# Mutating a helical minibinder against ribosomal protein bL28

A phenylalanine sits on a strand of the target site, its aromatic ring standing out on a surface rich in lysine and arginine. The target is bacterial bL28, a protein of the large ribosomal subunit, and the binder is a 63-residue minibinder with two helices.

Target sequence: MSRACEITGKKHQTGHNVSHSNIKTKRRFMVNLNNVTLFSESLKRKFRFRIASSTLRTIDKHGGLDQYLNKTSSRLLTDKALKLKKQIEKNVSQKAN

Starting binder: SDKEKEFYRLYYEYQRLDAIVDYLIAQGEVDSAAFKYYYRQLTETFHEMYDAYEAWIAEEAQQ

Predicted complex (target, then binder):
Amino acid sequence: MSRACEITGKKHQTGHNVSHSNIKTKRRFMVNLNNVTLFSESLKRKFRFRIASSTLRTIDKHGGLDQYLNKTSSRLLTDKALKLKKQIEKNVSQKAN
Amino acid sequence: SDKEKEFYRLYYEYQRLDAIVDYLIAQGEVDSAAFKYYYRQLTETFHEMYDAYEAWIAEEAQQ
Repeated sequence: MSRACEITGKKHQTGHNVSHSNIKTKRRFMVNLNNVTLFSESLKRKFRFRIASSTLRTIDKHGGLDQYLNKTSSRLLTDKALKLKKQIEKNVSQKAN
Repeated sequence: SDKEKEFYRLYYEYQRLDAIVDYLIAQGEVDSAAFKYYYRQLTETFHEMYDAYEAWIAEEAQQ
């Protein structure tokens, strides 16, 4: 069963075909590396997402989770990420009052 | 190898930073300078750890 990025829906990017005696240990770290803590500054809450490392680099380039979601078309987001985007939009509207 | 050691060092540093960030969020300290510092460190360490992991795996595949 493939593991897709919980923000973009893209396939998991951290796997290598490695033929070494410690494959089980390396696979365990590989799984842990996919779960990233992302913090929403507007919601003041952390979220854990299984994401591709390239997506995290893009998020950092935008200046954070909130900025990334604001700039990313909703049609490119998973349902989980879209719900988060909408929560952020609602919270920003209320704070502006 | 040196690459394996570097990965483990970063992995444990990442785990420590994650716990610190977790604690600060639970305490409501998300506007503090400490939180901003540790969250920045957490994300920077993740990228270093991922790159170290990839370097380690690529080196071992050459062997």

All structures and binding effects here are computed, not measured. Each trial mutates the template, meaning the best binder so far, and is compared with it.

## Trial 1: D18F+T43Y

Problem: Asp18 lies on helix 1 and Thr43 on helix 2 of a binder that has no reliable placement on the target. Is D18F+T43Y likely to strengthen binding?

Solution: No, it is predicted to weaken it, and the template stays. The placement remains uncertain, so contacts cannot explain why.

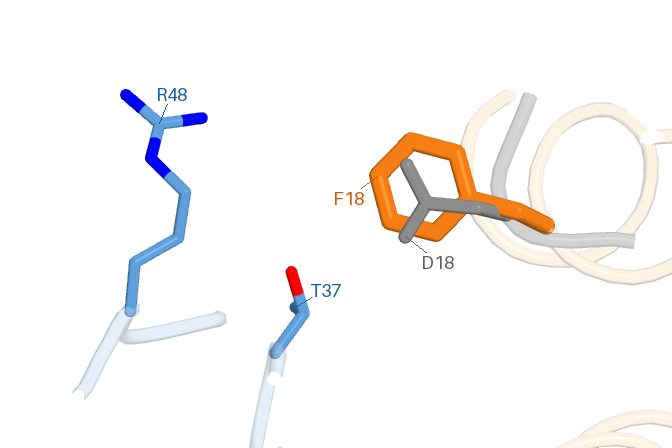
D18F near target Thr37 and Arg48, with the old side chain gray, the new one orange and target residues blue. Each close-up shows one of several predicted models, with close polar atoms joined by dashes; the text counts only contacts that most of the models share.

## Trial 2: T43I+Y53K

Problem: Neither Thr43 nor Tyr53, both on helix 2, has dependable contacts. Does the T43I+Y53K variant hold the target more tightly?

Solution: Seemingly yes, by prediction, and it becomes the template. The binder now docks, with Ile43 against target Leu56 and Lys53 against target Leu33. Either mutation may be what settles it.

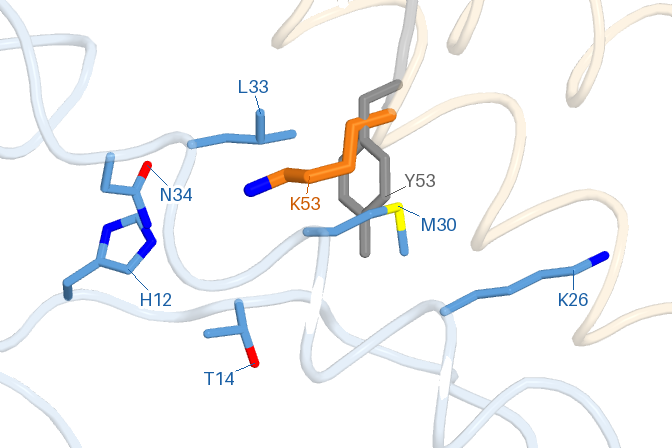
Y53K near target Met30, Leu33 and Asn34.

## Trial 3: H47F

Problem: His47 on helix 2 rests against target Leu56 and Arg57. Is it true that H47F would leave binding unaffected?

Solution: No, predicted binding rises, and H47F is kept. Phe47 has the same partners, though binder Ile57 leaves target Val18. A nonpolar ring probably suits the leucine and the arginine's hydrocarbon stem better.

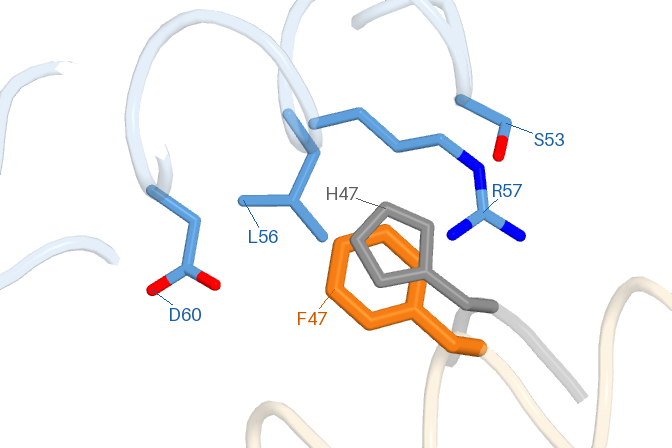
H47F beside target Leu56 and Arg57.

## Trial 4: Y11L

Problem: Tyr11 on helix 1 only grazes target Leu33. Might the Y11L variant be expected to bind more poorly?

Solution: No; binding is expected to be similar, and the template stays. Leu11 makes no lasting contact, and binder Glu60 leaves target Ile23. Both positions seem peripheral.

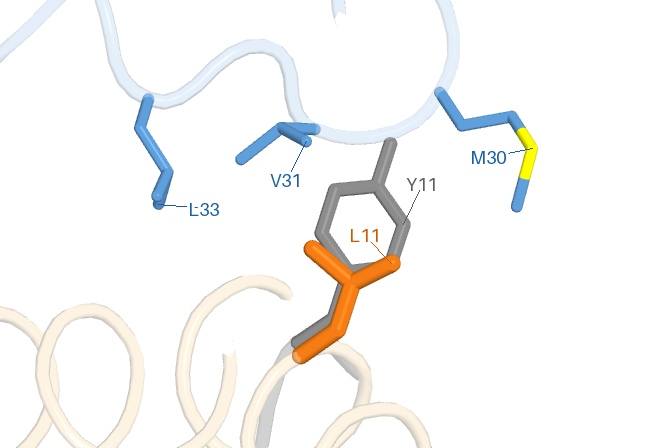
Y11L near target Met30, Val31 and Leu33.

## Trial 5: F47N+K53Y+W56Y

Problem: Along helix 2, Phe47 touches target Leu56 and Arg57, Lys53 target Met30 and Leu33, and Trp56 target Lys26 and Met30. Does F47N+K53Y+W56Y make the binder stickier?

Solution: No, less sticky as modelled, so it is discarded. Asn47 keeps only target Arg57, Tyr53 meets target Phe29 and Leu33, and Tyr56 has no steady partner. Lost nonpolar packing is a plausible cause.

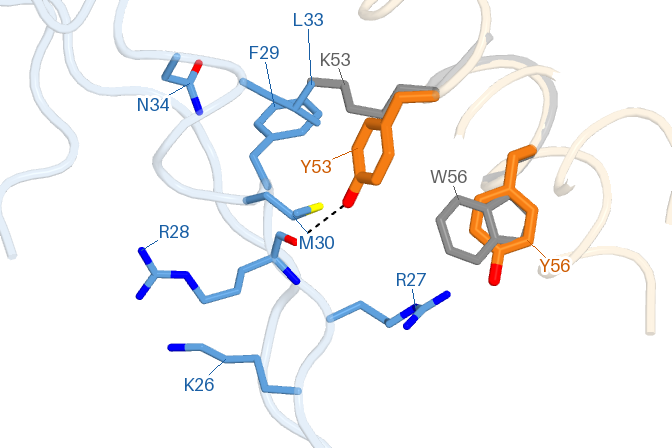
K53Y+W56Y near target Lys26, Phe29, Met30 and Leu33.

## Trial 6: F46Q

Problem: Phe46 on helix 2 nestles among target Leu33, Val36 and Leu56. Is F46Q likely to strengthen binding?

Solution: Yes, the predicted gain is large, and F46Q joins the template. Gln46 still touches target Val36 and hydrogen-bonds to the backbone of target Thr37. The binder shifts: its Tyr14 and Leu42 reach target Thr37, and its Asp18 forms a salt bridge with target Lys46, while some contacts with target Lys26, Met30 and Lys44 go. The amide probably satisfies an exposed strand backbone, which a phenyl ring cannot do.

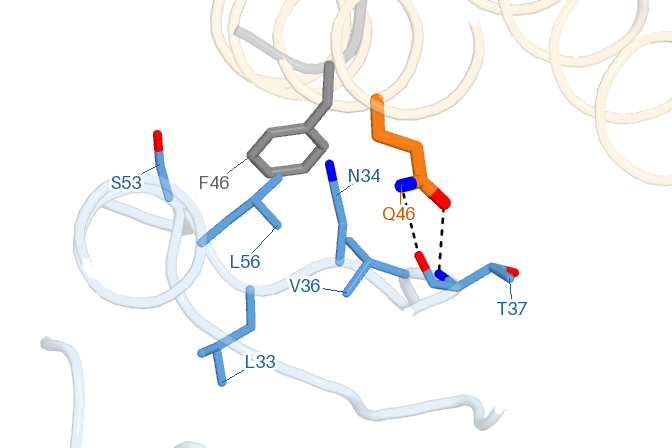
F46Q among target Leu33, Val36, Thr37 and Leu56.

## Trial 7: F47I

Problem: Phe47 now spans Leu56, Arg57 and Asp60 on a target helix. Does the F47I variant hold on more tightly?

Solution: Seemingly not; its modelled grip loosens, and Phe47 stays. Ile47 reaches only target Leu56. The shorter, branched side chain apparently covers too little helix, despite contacts gained elsewhere.

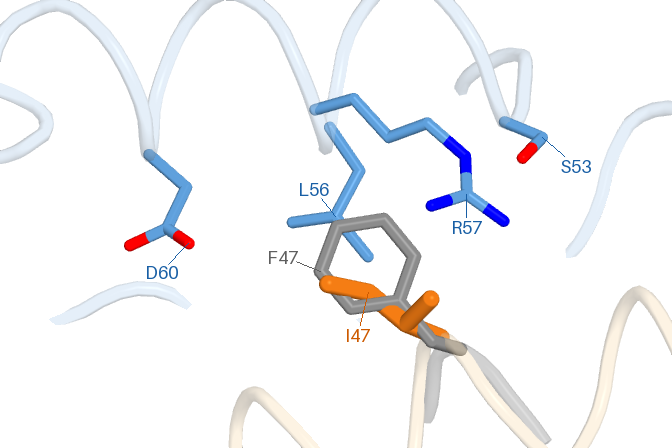
F47I beside target Leu56, Arg57 and Asp60.

## Trial 8: F35Y+F47L

Problem: Phe35 on helix 2 leans on target Phe39, while Phe47 covers target Leu56, Arg57 and Asp60. Would F35Y+F47L leave binding unaffected?

Solution: No, computed binding drops, and neither is kept. The binder shifts, Tyr35 hydrogen-bonds to target Glu41 instead, and Leu47 misses target Asp60. Losing either ring's packing could be responsible.

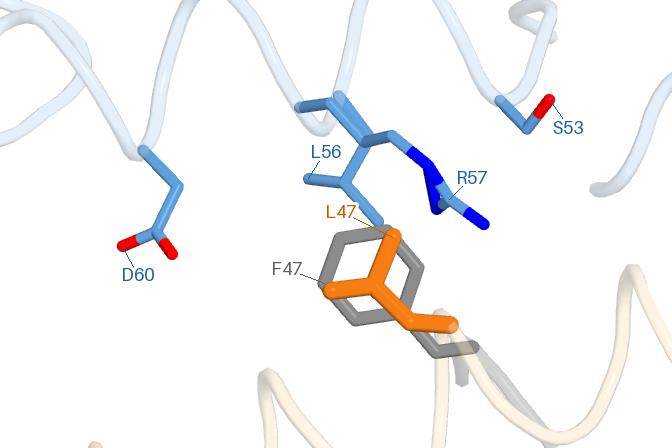
F47L beside target Leu56, Arg57 and Asp60.

## Trial 9: Y50H

Problem: Tyr50 on helix 2 contacts target Asn32, Leu33, Asn34, Val36, Ala52 and Ser53, and hydrogen-bonds to the backbone of target Ile51. Might the Y50H variant bind more poorly?

Solution: Yes, poorer binding is expected, so the template stays. His50 hydrogen-bonds to target Asn34 and touches target Ser53. It may pay for burying a polar ring without reaching tyrosine's backbone partner.

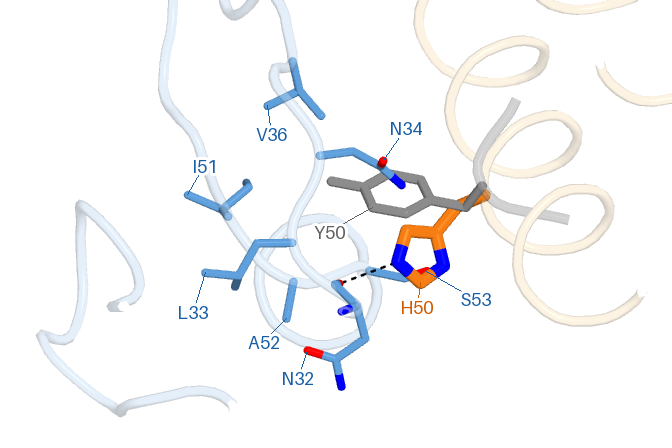
Y50H among target Asn34, Ile51 and Ser53.

## Trial 10: Y39H

Problem: Binder Tyr39, on helix 2, lies against target Phe39 and hydrogen-bonds to its backbone. Does Y39H make the binder stickier?

Solution: No, it is predicted to be less sticky, and Tyr39 stays. His39 keeps the packing but loses the bond, probably because it cannot reach as far as tyrosine's hydroxyl.

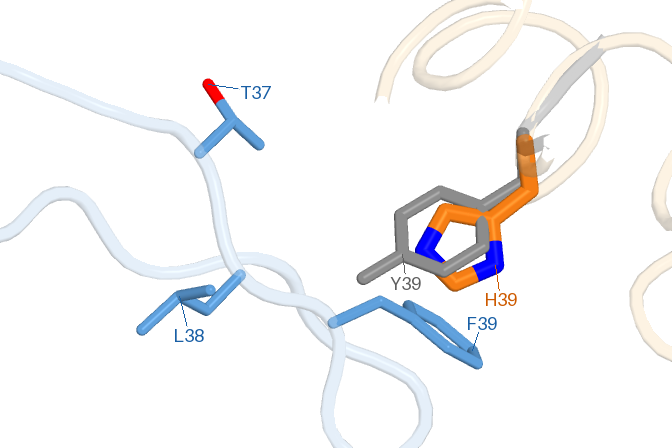
Y39H beside target Thr37, Leu38 and Phe39.

## Trial 11: Q46Y+K53Y

Problem: Gln46 touches target Val36 and bonds to the target backbone at Thr37; Lys53 hydrogen-bonds to target Asn34 and the backbone at Leu33. Is Q46Y+K53Y likely to strengthen binding?

Solution: No, weaker binding is predicted, and both are dropped. Tyr46 bonds to the target backbone at Leu33, and Tyr53 at Lys26. The binder shifts, losing contacts with target Thr37 and Lys46 that came with F46Q. An aromatic at position 46 may favor the earlier arrangement.

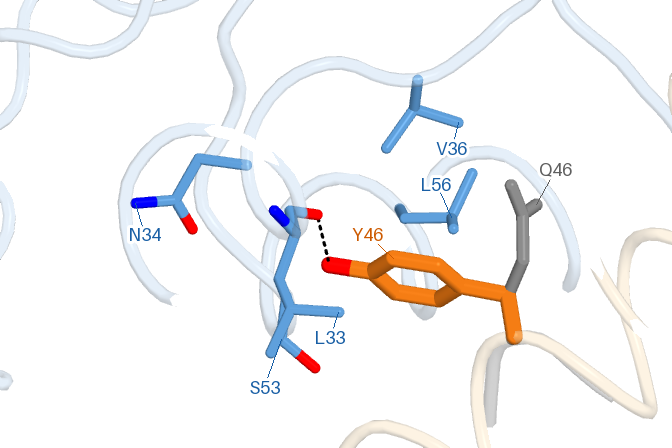
Q46Y near target Leu33, Val36 and Leu56, with the old binder laid onto the new pose.

## Trial 12: D18Y+K53E

Problem: Asp18 pairs with target Lys46. Lys53 bonds to target Leu33 and Asn34 but sits near the like charge of target Arg50. Does the D18Y+K53E variant hold on more tightly?

Solution: Seemingly not; its computed grip loosens, and the template stays. In a shifted pose, Tyr18 rests on target Thr37 and Lys46, while Glu53 finds no stable partner. The lost salt bridge and hydrogen bonds probably outweigh any relief from repulsion.

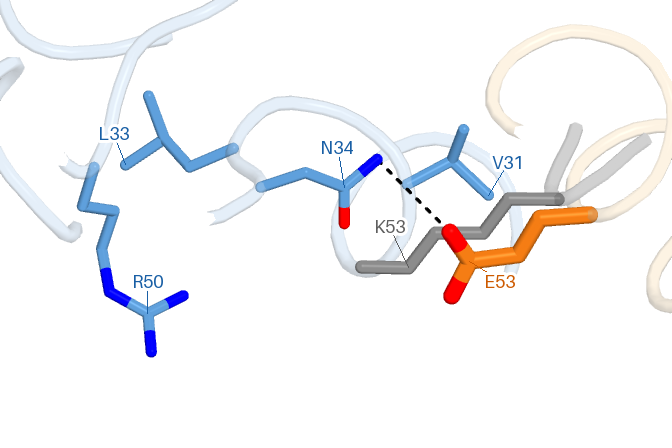
K53E near target Leu33, Asn34 and Arg50.

## Trial 13: Y50A+E54K

Problem: Tyr50 has its broad contacts around target Asn34 and Ser53, whereas Glu54, a turn along helix 2, has none that persist. Would Y50A+E54K leave binding unaffected?

Solution: No, predicted binding rises, and both join the template. Ala50 merely brushes target Asn34 and Ser53, Lys54 has no steady partner, and binder Val21 reaches target Lys46. These contacts do not readily explain the gain. Alanine may let the helix settle where either ring crowds it, but E54K could also contribute.

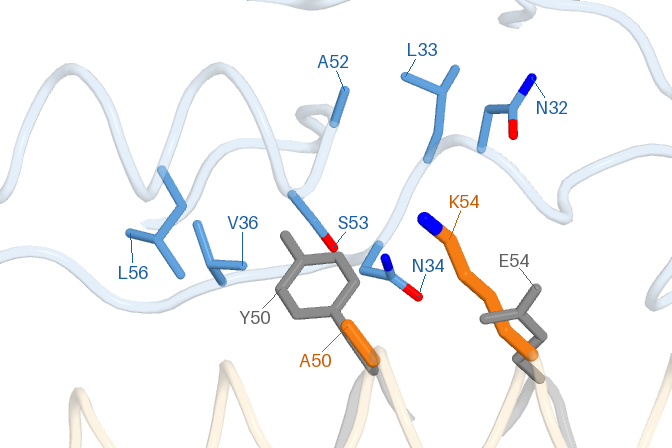
Y50A+E54K near target Asn32, Asn34 and Ser53.

## Trial 14: E4K+Y14S+D31E

Problem: On helix 1, Glu4 has no lasting contact and Tyr14 hydrogen-bonds to target Thr37; Asp31 in the loop grazes target Lys44. Might the E4K+Y14S+D31E variant bind more poorly?

Solution: No; it is expected to bind better and becomes the template. Lys4 and Ser14 make no steady contact, and Glu31 still grazes target Lys44. However, binder Asp18 now bonds to target Thr37, Ala50 meets target Ser53, and Asp51 pairs with target Arg57. The benefit looks indirect and cannot be assigned to one mutation.

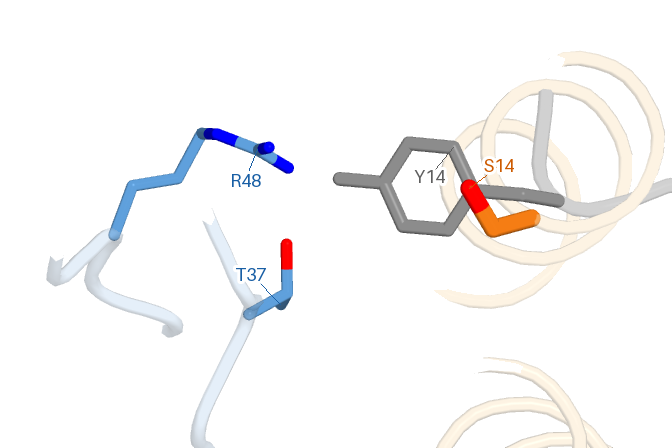
Y14S near target Thr37 and Arg48.

## Trial 15: Q15E+I25N

Problem: On helix 1, Gln15 skims target Arg48, and Ile25 presses against target Phe39 and Lys46. Does Q15E+I25N make the binder stickier?

Solution: No, less sticky by prediction, and neither is kept. Glu15 forms no salt bridge with target Arg48. Asn25 retains target Phe39 and bonds to the backbone of target Lys44, but the contacts gained in trial 14 disappear. A nonpolar side chain may seat this helix better.

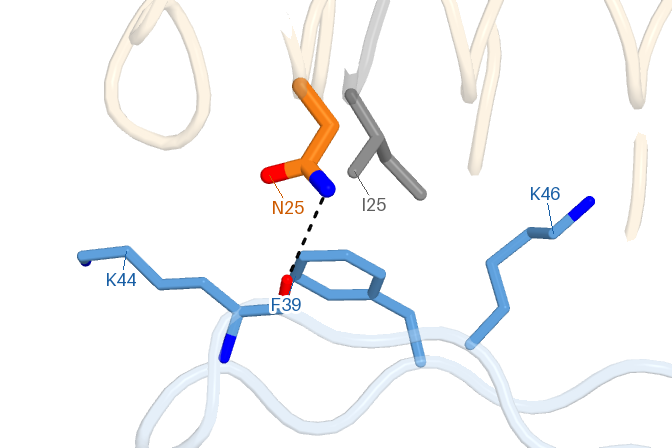
I25N beside target Phe39, Lys44 and Lys46.

## Trial 16: A50Y+K53Y+K54E

Problem: Ala50 touches target Ser53, Lys53 bonds to the backbone of target Val31 and Leu33, and Lys54 brushes target Asn32. Is A50Y+K53Y+K54E likely to strengthen binding?

Solution: No, it is predicted to weaken it, and the template stays. Tyr50 regains most of its former contacts, but Tyr53 has no firm partner, and binder Trp56 and Ile57 leave target Met30. Losing hold of this target loop may be the cost, along with undoing trial 13.

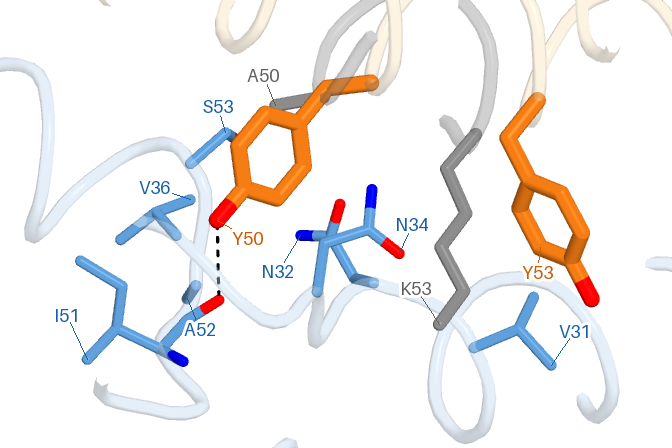
A50Y+K53Y near target Val31, Asn34, Ile51 and Ser53.

## The resulting design

The best design comes from trial 14 and carries E4K+Y14S+D31E+T43I+F46Q+H47F+Y50A+Y53K+E54K. It is predicted to bind far better than the start, with a confidently modelled interface.

Final binder: SDKKKEFYRLYYESQRLDAIVDYLIAQGEVESAAFKYYYRQLIETQFEMADAKKAWIAEEAQQ

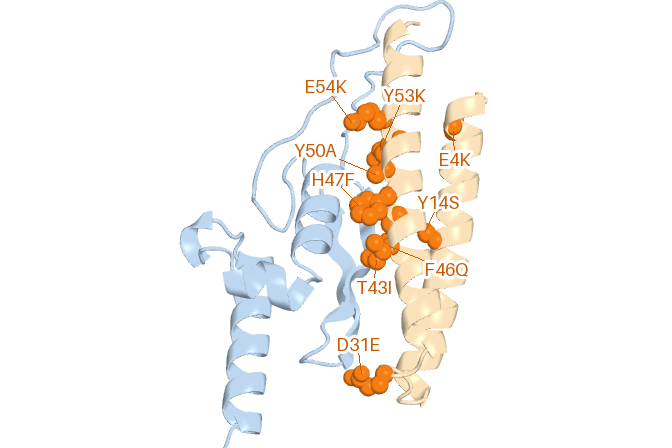
The final complex, with the target pale blue, the binder pale orange and side chains that differ from the start as orange spheres.

## What this target wants

The predictions favor side chains on helix 2 that hydrogen-bond to the target's backbone: Tyr39 to target Phe39, Gln46 to target Thr37, and Lys53 to target Val31 and Leu33. They also favor nonpolar cover, with Phe47 across target Leu56 and Arg57, and binder Ile25 and Phe35 around target Phe39. Acidic Asp18, Asp22 and Asp51 on the binder complement the target's basic residues, and small Ala50 does well, at least alongside Lys54.

The predictions disfavor histidine at binder positions 39, 47 and 50, a smaller side chain at 47, and an aromatic at 46. Replacing Lys53 also fares poorly, though always in combination with other mutations. Bulk and plentiful contacts alone do not ensure better predicted binding.